Designing a minibinder for a BRCT domain-containing protein

The target is a BRCT domain-containing protein from Pseudodesulfovibrio.

Target sequence: MPESRARAIMVETGLAEEEYSDLSEWELWEAICKLPGSFRQQFYAPEICFTGFGRGKEKAMLQEIARMNGYIVRSDVTNGLTFLCCGPEPGPAKIEKAEFRGVEMISLESFLGAVGIPMP

Starting binder sequence: GEERRLRRLERQLRRLAEAFREIVKEEPDASPEHLRRMRRIFMHAIEQLARRIERARERLRRERRQ

Backbone model:
């Protein structure tokens, strides 16, 4: 199985491996954004919202980590949201929205694993 | 191109460092354990960016030699 979603998408493009083998996760997403629109529709960047991380400064760091790894950061649970990442004190309203809309709720450990950062 | 990509990586590094400085600045009463967790996450993220920057610099050098 491919090691990341972005890499899996690049394999499906049929491009020579040397065109993308050296690229990081965010560089792969940048390349994906340049693909023809009809192809790209299948492989939209994941949208993530963070809840339950307290004062917001911790959240700001996690948002930057998400952006550097190809995620689109949202401030609330929108209809197109892929993930709601829940910290220790997740907002009840956001949880209710995620459940209602069928948005996958993930832990910080799961998010960090997806971006290659071990949980301390 | 590669120059634009490198500049974007450098901006990301600055933004990540700023975000961590704000955590340290605003949490003088935060538990030492919590701060250590945040710092470890930050250090791993910085390491990832450093590797990406190095690769981008290598690609730029390769382009200039060809």
């Amino acid at each position: 199985m491919p090691e990341s979603r972005a890499r899996a998408i690049m394999v499906e493009t049929g491009l020579a491996e040397e065109e993308y083998s050296d690229l990081s996760e965010w560089e792969l997403w940048e390349a994906i954004c340049k693909l023809p629109g009809s192809f790209r529709q299948q492989f939209y960047a994941p949208e993530i919202c963070f809840t339950g991380f307290g004062r917001g400064k911790e959240k700001a760091m996690l948002q930057e980590i998400a952006r550097m790894n190809g995620y689109i950061v949202r401030s609330d649970v929108t209809n197109g949201l892929t993930f709601l990442c829940c910290g220790p004190e997740p907002g009840p309203a956001k949880i209710e929205k995620a459940e209602f809309r069928g948005v996958e709720m993930i832990s910080l450990e799961s998010f960090l694993g997806a971006v290659g950062i071990p949980m301390p | 191109g590669e120059e634009r990509r490198l500049r974007r990586l450098e901006r990301q590094l600055r933004r990540l460092a700023e975000a961590f400085r704000e955590i340290v600045k605003e949490e003088p009463d935060a538990s030492p354990e919590h701060l250590r967790r945040m710092r470890r996450i930050f250090m791993h993220a910085i390491e990832q960016l450093a590797r990406r920057i190095e690769r981008a610099r290598e690609r730029l050098r390769r382009e200039r030699r060809q």

Every structure and binding outcome here is a computer prediction, not a measurement.

Step 1. The starting binder, our first incumbent, takes Gln12 to Trp, Arg15 to Lys and Arg52 to Leu. The predicted effect is strongly affinity-reducing. In the incumbent, Gln12 rests on target Met68 and Arg15 on target Glu64, while Arg52 hydrogen-bonds to target Asn69 and the Met68 backbone. Leucine's side chain cannot make those bonds, which may matter, but the variant has no reliable pose to inspect.

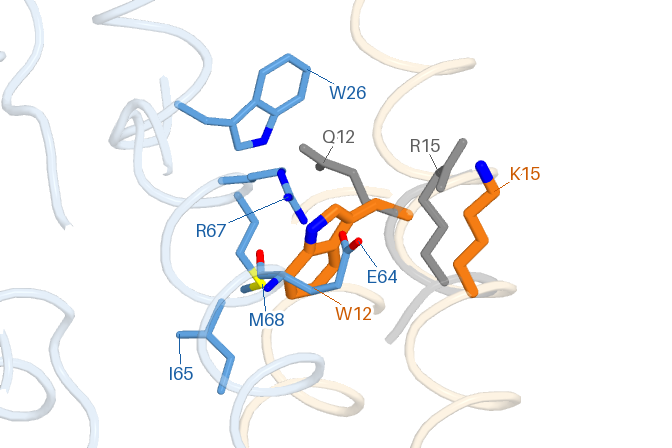
Gln12 to Trp and Arg15 to Lys, laid onto the earlier pose near target Glu64 and Met68, with old side chains gray, new ones orange and target residues blue. Only one of the repeated predictions is pictured each time, with dashes for its possible hydrogen bonds; the text follows the consensus of the predictions, so the two can differ.

Step 2. The edits are Gln12 to Glu, Glu26 to Pro and Glu27 to Val. The bottom line is much poorer predicted binding, and the variant's placement is uncertain. Binder Glu26 had formed a salt bridge with target Lys57. Proline removes that charge and tends to disrupt helices, while Glu12 may bring an acid near target Glu64. Either could outweigh relieving the repulsion between binder Glu27 and target Glu58.

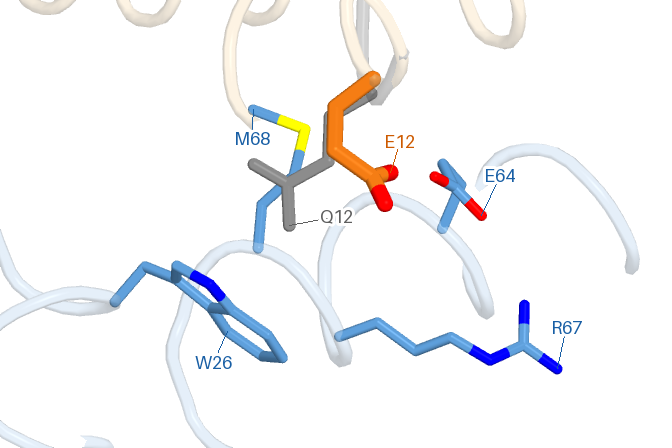
Gln12 to Glu, with target Trp26, Glu64, Arg67 and Met68.

Step 3. Changing Phe20 to Ala, Ala56 to Asn and Arg59 to Ala seems to hurt predicted binding badly. No dependable pose emerges. The edits remove the ring that lay against target Met61 and the arginine that paired with target Glu27, whereas Ala56 had only grazed the target. Either loss is a plausible cause, and the starting design stays.

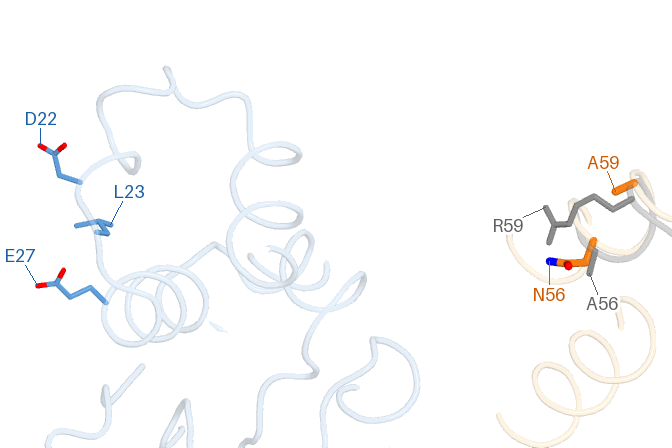
Arg59 to Ala and Ala56 to Asn, with target Asp22, Leu23 and Glu27.

Step 4. Gln12 to His, Glu27 to Asn and Arg40 to Tyr probably leave the binder holding the target more tightly, by prediction. The pose shifts. His12 keeps the contact with target Met68, adds Arg67 and hydrogen-bonds to Glu64. Asn27 replaces a repulsion from target Glu58 with a hydrogen bond. Tyr40 trades target Pro120 for Pro118 and Met119, bonding to the Pro118 backbone. Each looks useful, though none is tested alone, and all three enter the new incumbent.

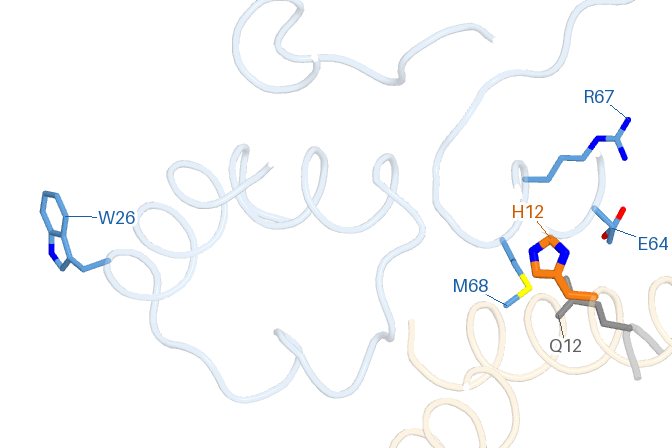
Gln12 to His, with target Trp26, Glu64, Arg67 and Met68.

Step 5. For Arg5 to Pro, Leu6 to Arg and Leu16 to Trp, the calculation suggests far poorer binding. The variant finds no convincing pose. Binder positions 5 and 6 had little or no target contact, but Leu16 nestled among target Met61, Glu64 and Ile65. Tryptophan may be too large for that space, and proline may also disturb the first helix.

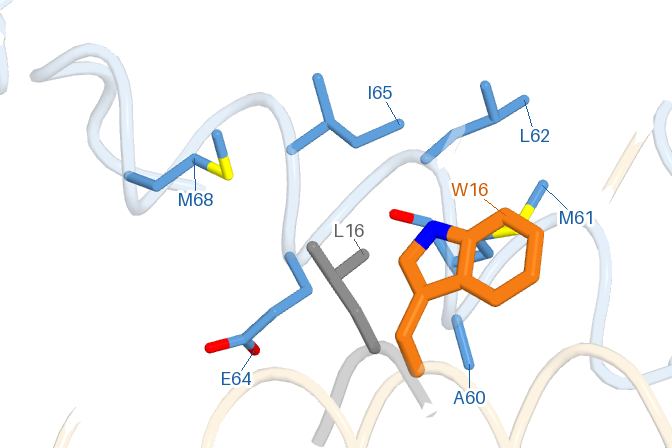
Leu16 to Trp, laid onto the earlier pose near target Met61, Glu64 and Ile65.

Step 6. Met38 to Ile, Arg51 to Glu and Arg55 to Gly, set against the incumbent, give a predicted tie. Ile38 covers target Glu58 and Met61 as methionine did, so another nonpolar side chain appears acceptable there. Neither arginine had a steady partner. In a shifted pose, Glu51 reaches target Trp26, while binder Phe20 loses target Met61. The incumbent stays.

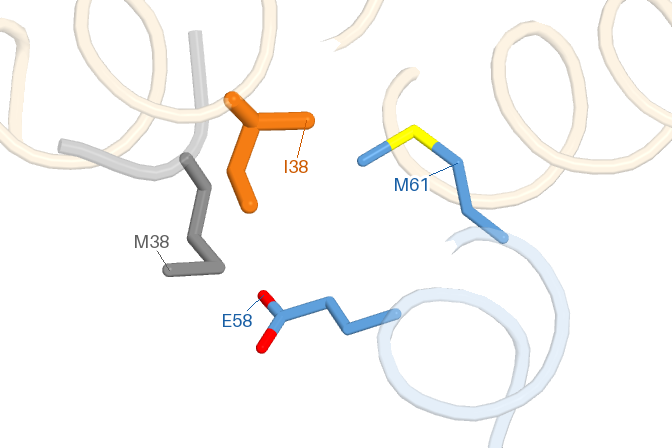
Met38 to Ile, with target Glu58 and Met61.

Step 7. Arg37 to His, Ala45 to Val and Arg51 to Glu are together predicted to be affinity-reducing. Arg37 had a salt bridge with target Glu109 and lay against Met119, but the shorter histidine merely brushes Leu108. Val45 extends its contacts from target Ile65 to Met68 and Ile117, yet the pose moves and binder Leu16 loses Ile65. Glu51 has no steady partner and was tolerated in step 6, so suspicion falls on the lost bridge or crowding by valine.

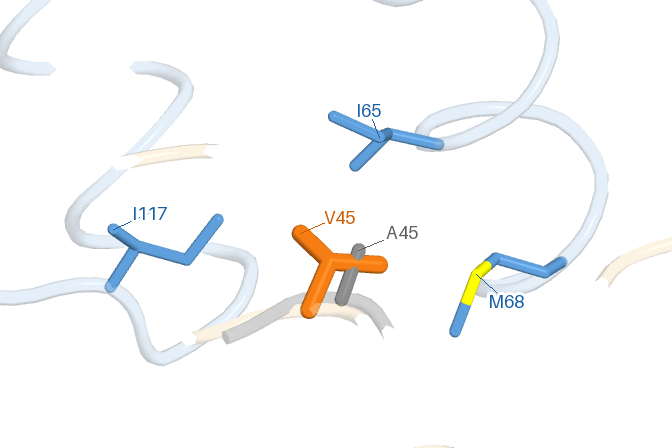
Ala45 to Val, with target Ile65, Met68 and Ile117.

Step 8. With Glu2 to Leu, Phe42 to Tyr and Arg62 to Tyr, the bottom line is that predicted binding is essentially unaffected. Binder positions 2 and 62 make no steady target contact before or after. Tyr42 sits on target Met61 just as phenylalanine did, suggesting that the ring does the work and the hydroxyl adds little. These edits are not kept.

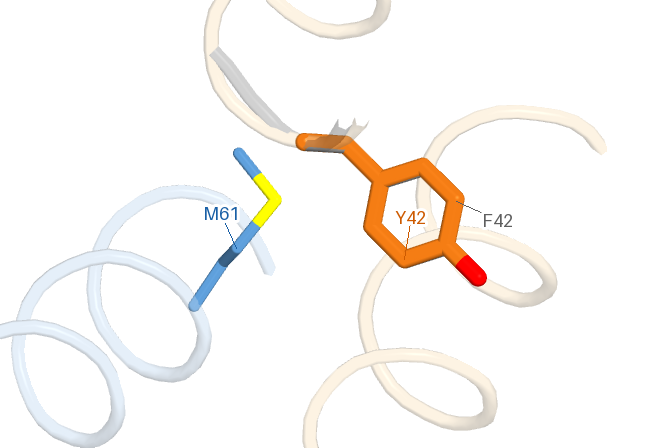
Phe42 to Tyr, with target Met61.

Step 9. The combination of Glu2 to Arg, Leu49 to Gln and Arg52 to Gln seems to hurt greatly in the prediction. Position 2 remains uninvolved. Gln49 still meets target Met68, but offers a polar amide to a greasy side chain. Gln52 loses arginine's hydrogen bonds to target Asn69 and the Met68 backbone, perhaps because it is too short. The pose shifts, and binder His12 loses target Arg67. As in step 1, Arg52 is a suspect without being isolated.

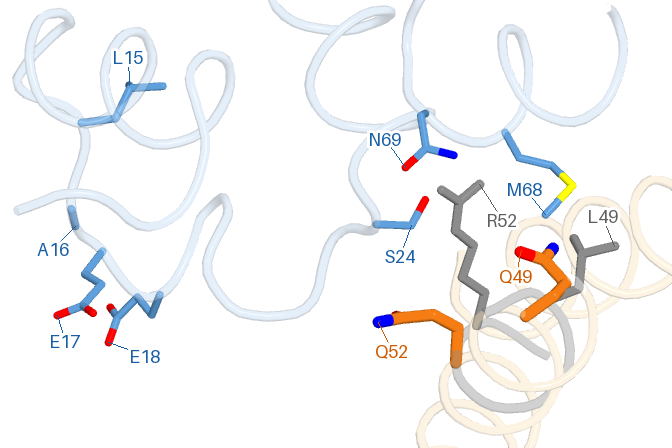
Arg52 to Gln and Leu49 to Gln, with target Ser24, Met68 and Asn69.

Step 10. Arg8 to Glu, His12 to Gln and Arg55 to Lys probably leave the binder attached less tightly, according to the model. Restoring Gln12 keeps target Met68 but gives up the Glu64 hydrogen bond and the Arg67 contact. Binder Arg15 gains a salt bridge to Glu64, apparently without making up the difference. Since binder positions 8 and 55 have no steady contacts, losing histidine is the likeliest cause, although the charge reversal at 8 could contribute.

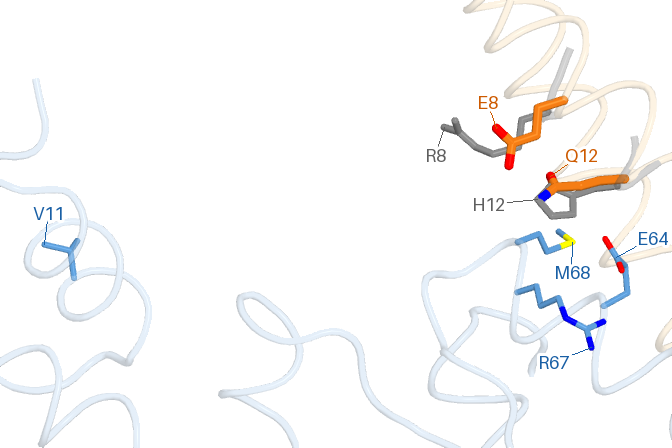
His12 to Gln and Arg8 to Glu, with target Glu64, Arg67 and Met68.

Step 11. Modelling Arg15 to Asp, Leu16 to Tyr and Ala19 to Lys suggests much poorer binding. With no trustworthy pose, we must reason from the old contacts. Arg15 lay against target Glu64, which would tend to repel aspartate. Tyr16 puts a large ring in leucine's space by target Met61 and Ile65, echoing step 5. Lys19 adds length and charge where alanine touched Met61. Their effects cannot be separated.

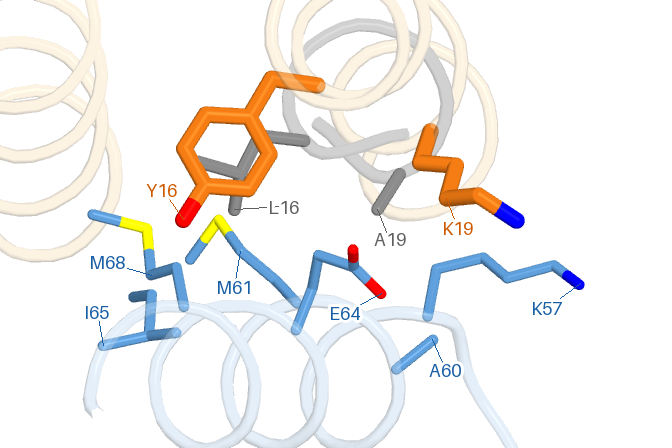
Leu16 to Tyr and Ala19 to Lys, laid onto the earlier pose near target Met61, Glu64 and Ile65.

Step 12. Ala19 to Ser, Phe42 to Ile and Leu49 to Tyr, compared with the incumbent, give the incumbent a large predicted advantage. Ser19 and Ile42 still touch target Met61, and Tyr49 still touches target Met68, so the edited residues' partners do not explain the drop. However, the pose shifts, binder Phe20 and Met38 both lose Met61, and His12 loses target Arg67. The new shapes may fit less well around the two methionines.

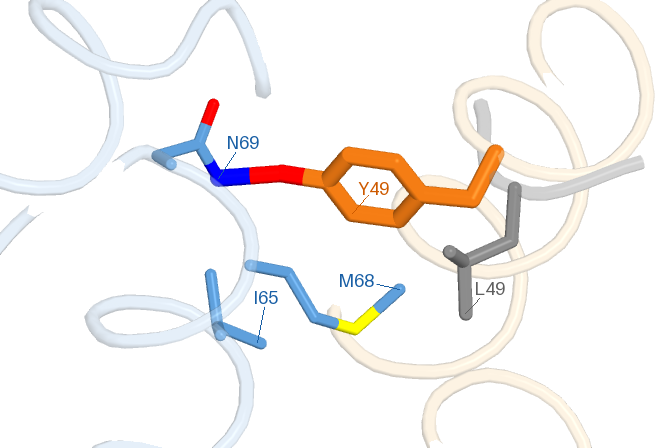
Leu49 to Tyr, with target Ile65, Met68 and Asn69.

Step 13. Leu6 to Tyr, Phe20 to Asp and Phe42 to Tyr are predicted to be severely affinity-reducing. The variant cannot be placed with confidence. Tyr42 was tolerated in step 8 and Leu6 had no steady target contact, which points toward Asp20. It puts a charge where a ring met the nonpolar target Met61. Step 3 also removed this ring, with a similar result.

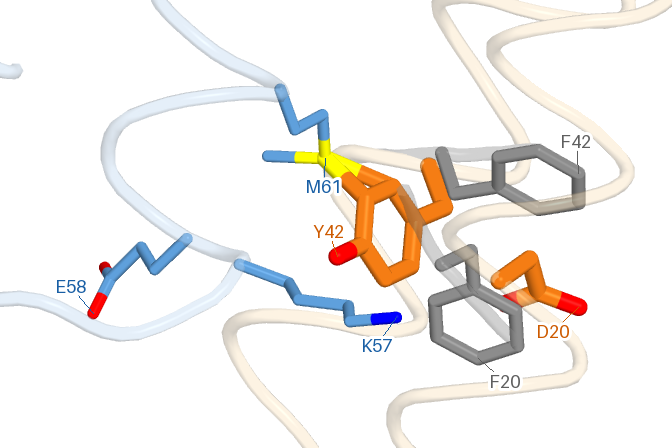
Phe42 to Tyr and Phe20 to Asp, with target Lys57, Glu58 and Met61.

Step 14. The bottom line on Arg5 to Met, Arg8 to Lys and Arg62 to Ala is about the same predicted binding. Arg5 had only skimmed target Val11 and Tyr20, and none of the replacements makes steady contact, though the pose moves. Binder Arg5 and Arg8 paired with target Glu30 in the starting design, but the incumbent does not appear to rely on them. It stays unchanged.

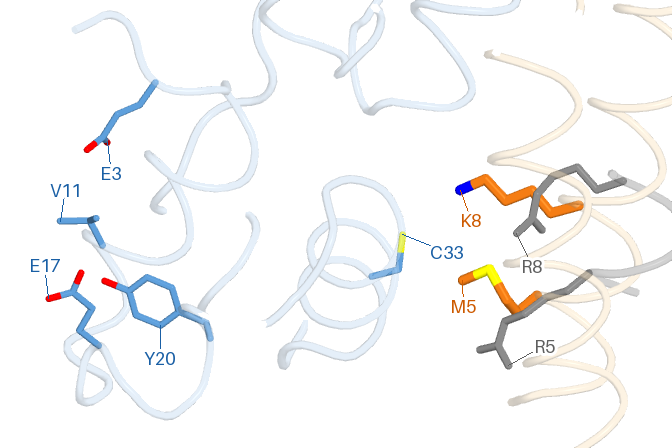
Arg5 to Met and Arg8 to Lys, with target Val11, Glu17 and Tyr20.

Step 15. Changing Ala19 to Arg, Glu22 to Gln and His44 to Met seems to do little to predicted binding. Arg19 keeps target Met61 and adds Ala60, Gln22 stays against target Lys57, and Met44 stays against target Ile117. Position 19 evidently has room for a long, charged side chain, which makes Lys19 a weaker suspect in step 11. The incumbent remains.

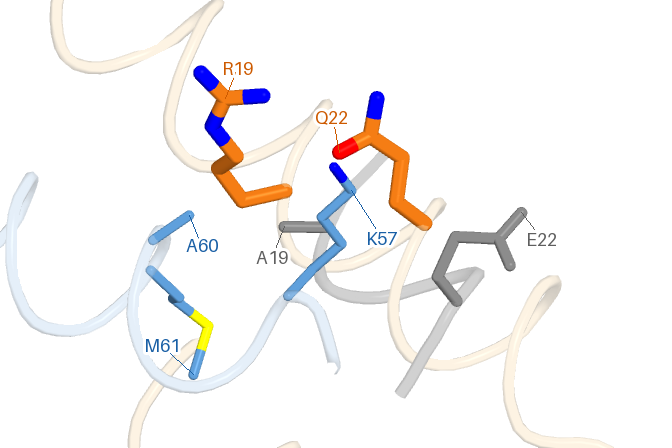
Ala19 to Arg and Glu22 to Gln, with target Lys57, Ala60 and Met61.

Step 16. Ala19 to Tyr, His34 to Trp and His44 to Val probably leave the binder gripping more tightly, as modelled. Where alanine touched only target Met61, Tyr19 spans Lys57, Ala60, Met61 and Glu64. Trp34 gives up a hydrogen bond to target Glu58 but lies against both Glu58 and target Arg55. Val44 keeps target Ile117. The pose shifts, and binder Arg15 and Arg59 form salt bridges to target Glu64 and Glu30, respectively, though Arg59 also nears the like-charged target Lys34. Broader aromatic coverage may explain the gain, and all three edits are carried forward.

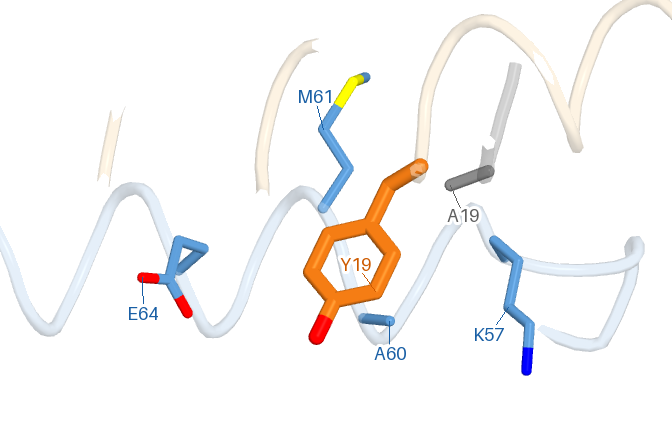
Ala19 to Tyr, with target Lys57, Ala60, Met61 and Glu64.

Step 17. For Ile41 to Tyr, Val44 to Leu and Gln48 to His, the calculation suggests far poorer binding. No credible pose is found. Ile41 had fitted among target Met61, Leu112 and Met119, where tyrosine may be too bulky. Gln48 had hydrogen-bonded to the backbone of target Val115 and Gly116, a geometry histidine may not match. Leu44 is less suspect, since histidine, methionine and valine all sat against target Ile117. The incumbent holds.

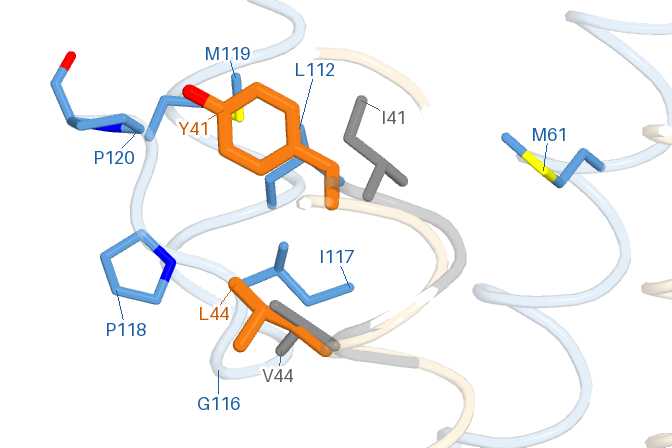
Ile41 to Tyr and Val44 to Leu, laid onto the earlier pose near target Met61, Leu112, Ile117 and Met119.

The best design overall comes from step 16 and is predicted to bind better than the start, with a confidently modelled interface. It carries Gln12 to His, Ala19 to Tyr, Glu27 to Asn, His34 to Trp, Arg40 to Tyr and His44 to Val.

Final binder sequence: GEERRLRRLERHLRRLAEYFREIVKENPDASPEWLRRMRYIFMVAIEQLARRIERARERLRRERRQ

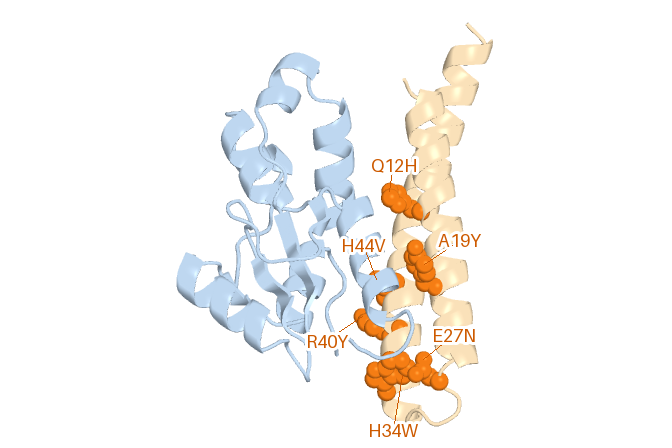
The whole final complex, with the target pale blue, the binder pale orange and side chains that differ from the start as orange spheres.

The predictions favor a nonpolar face against target Met61, Ile65 and Met68. On the binder, that means medium-sized aliphatic residues at 16, 23, 41 and 49, rings at 20 and 42, and a small alanine at 45. Around this core they favor broad aromatics: Tyr19 across the target's Lys57 to Glu64 stretch, Trp34 by target Arg55 and Glu58, and Tyr40 on the target's Pro118 to Pro120 tail.

The favored polar pairings are binder His12 and Arg15 with target Glu64, binder Arg37 with target Glu109, and binder Gln48 and Arg52 with the target backbone at Val115, Gly116 and Met68. Binder position 44 accepts several side chains, and 2, 5, 8 and 62 appear to contribute little.

The predictions argue against large rings at binder positions 16, 41 and 49, losing the ring at 20, shortening Arg37 or Arg52, placing acids near target Glu58 or Glu64, and putting proline in the first helix. Because every step combines edits, each of these preferences remains an inference.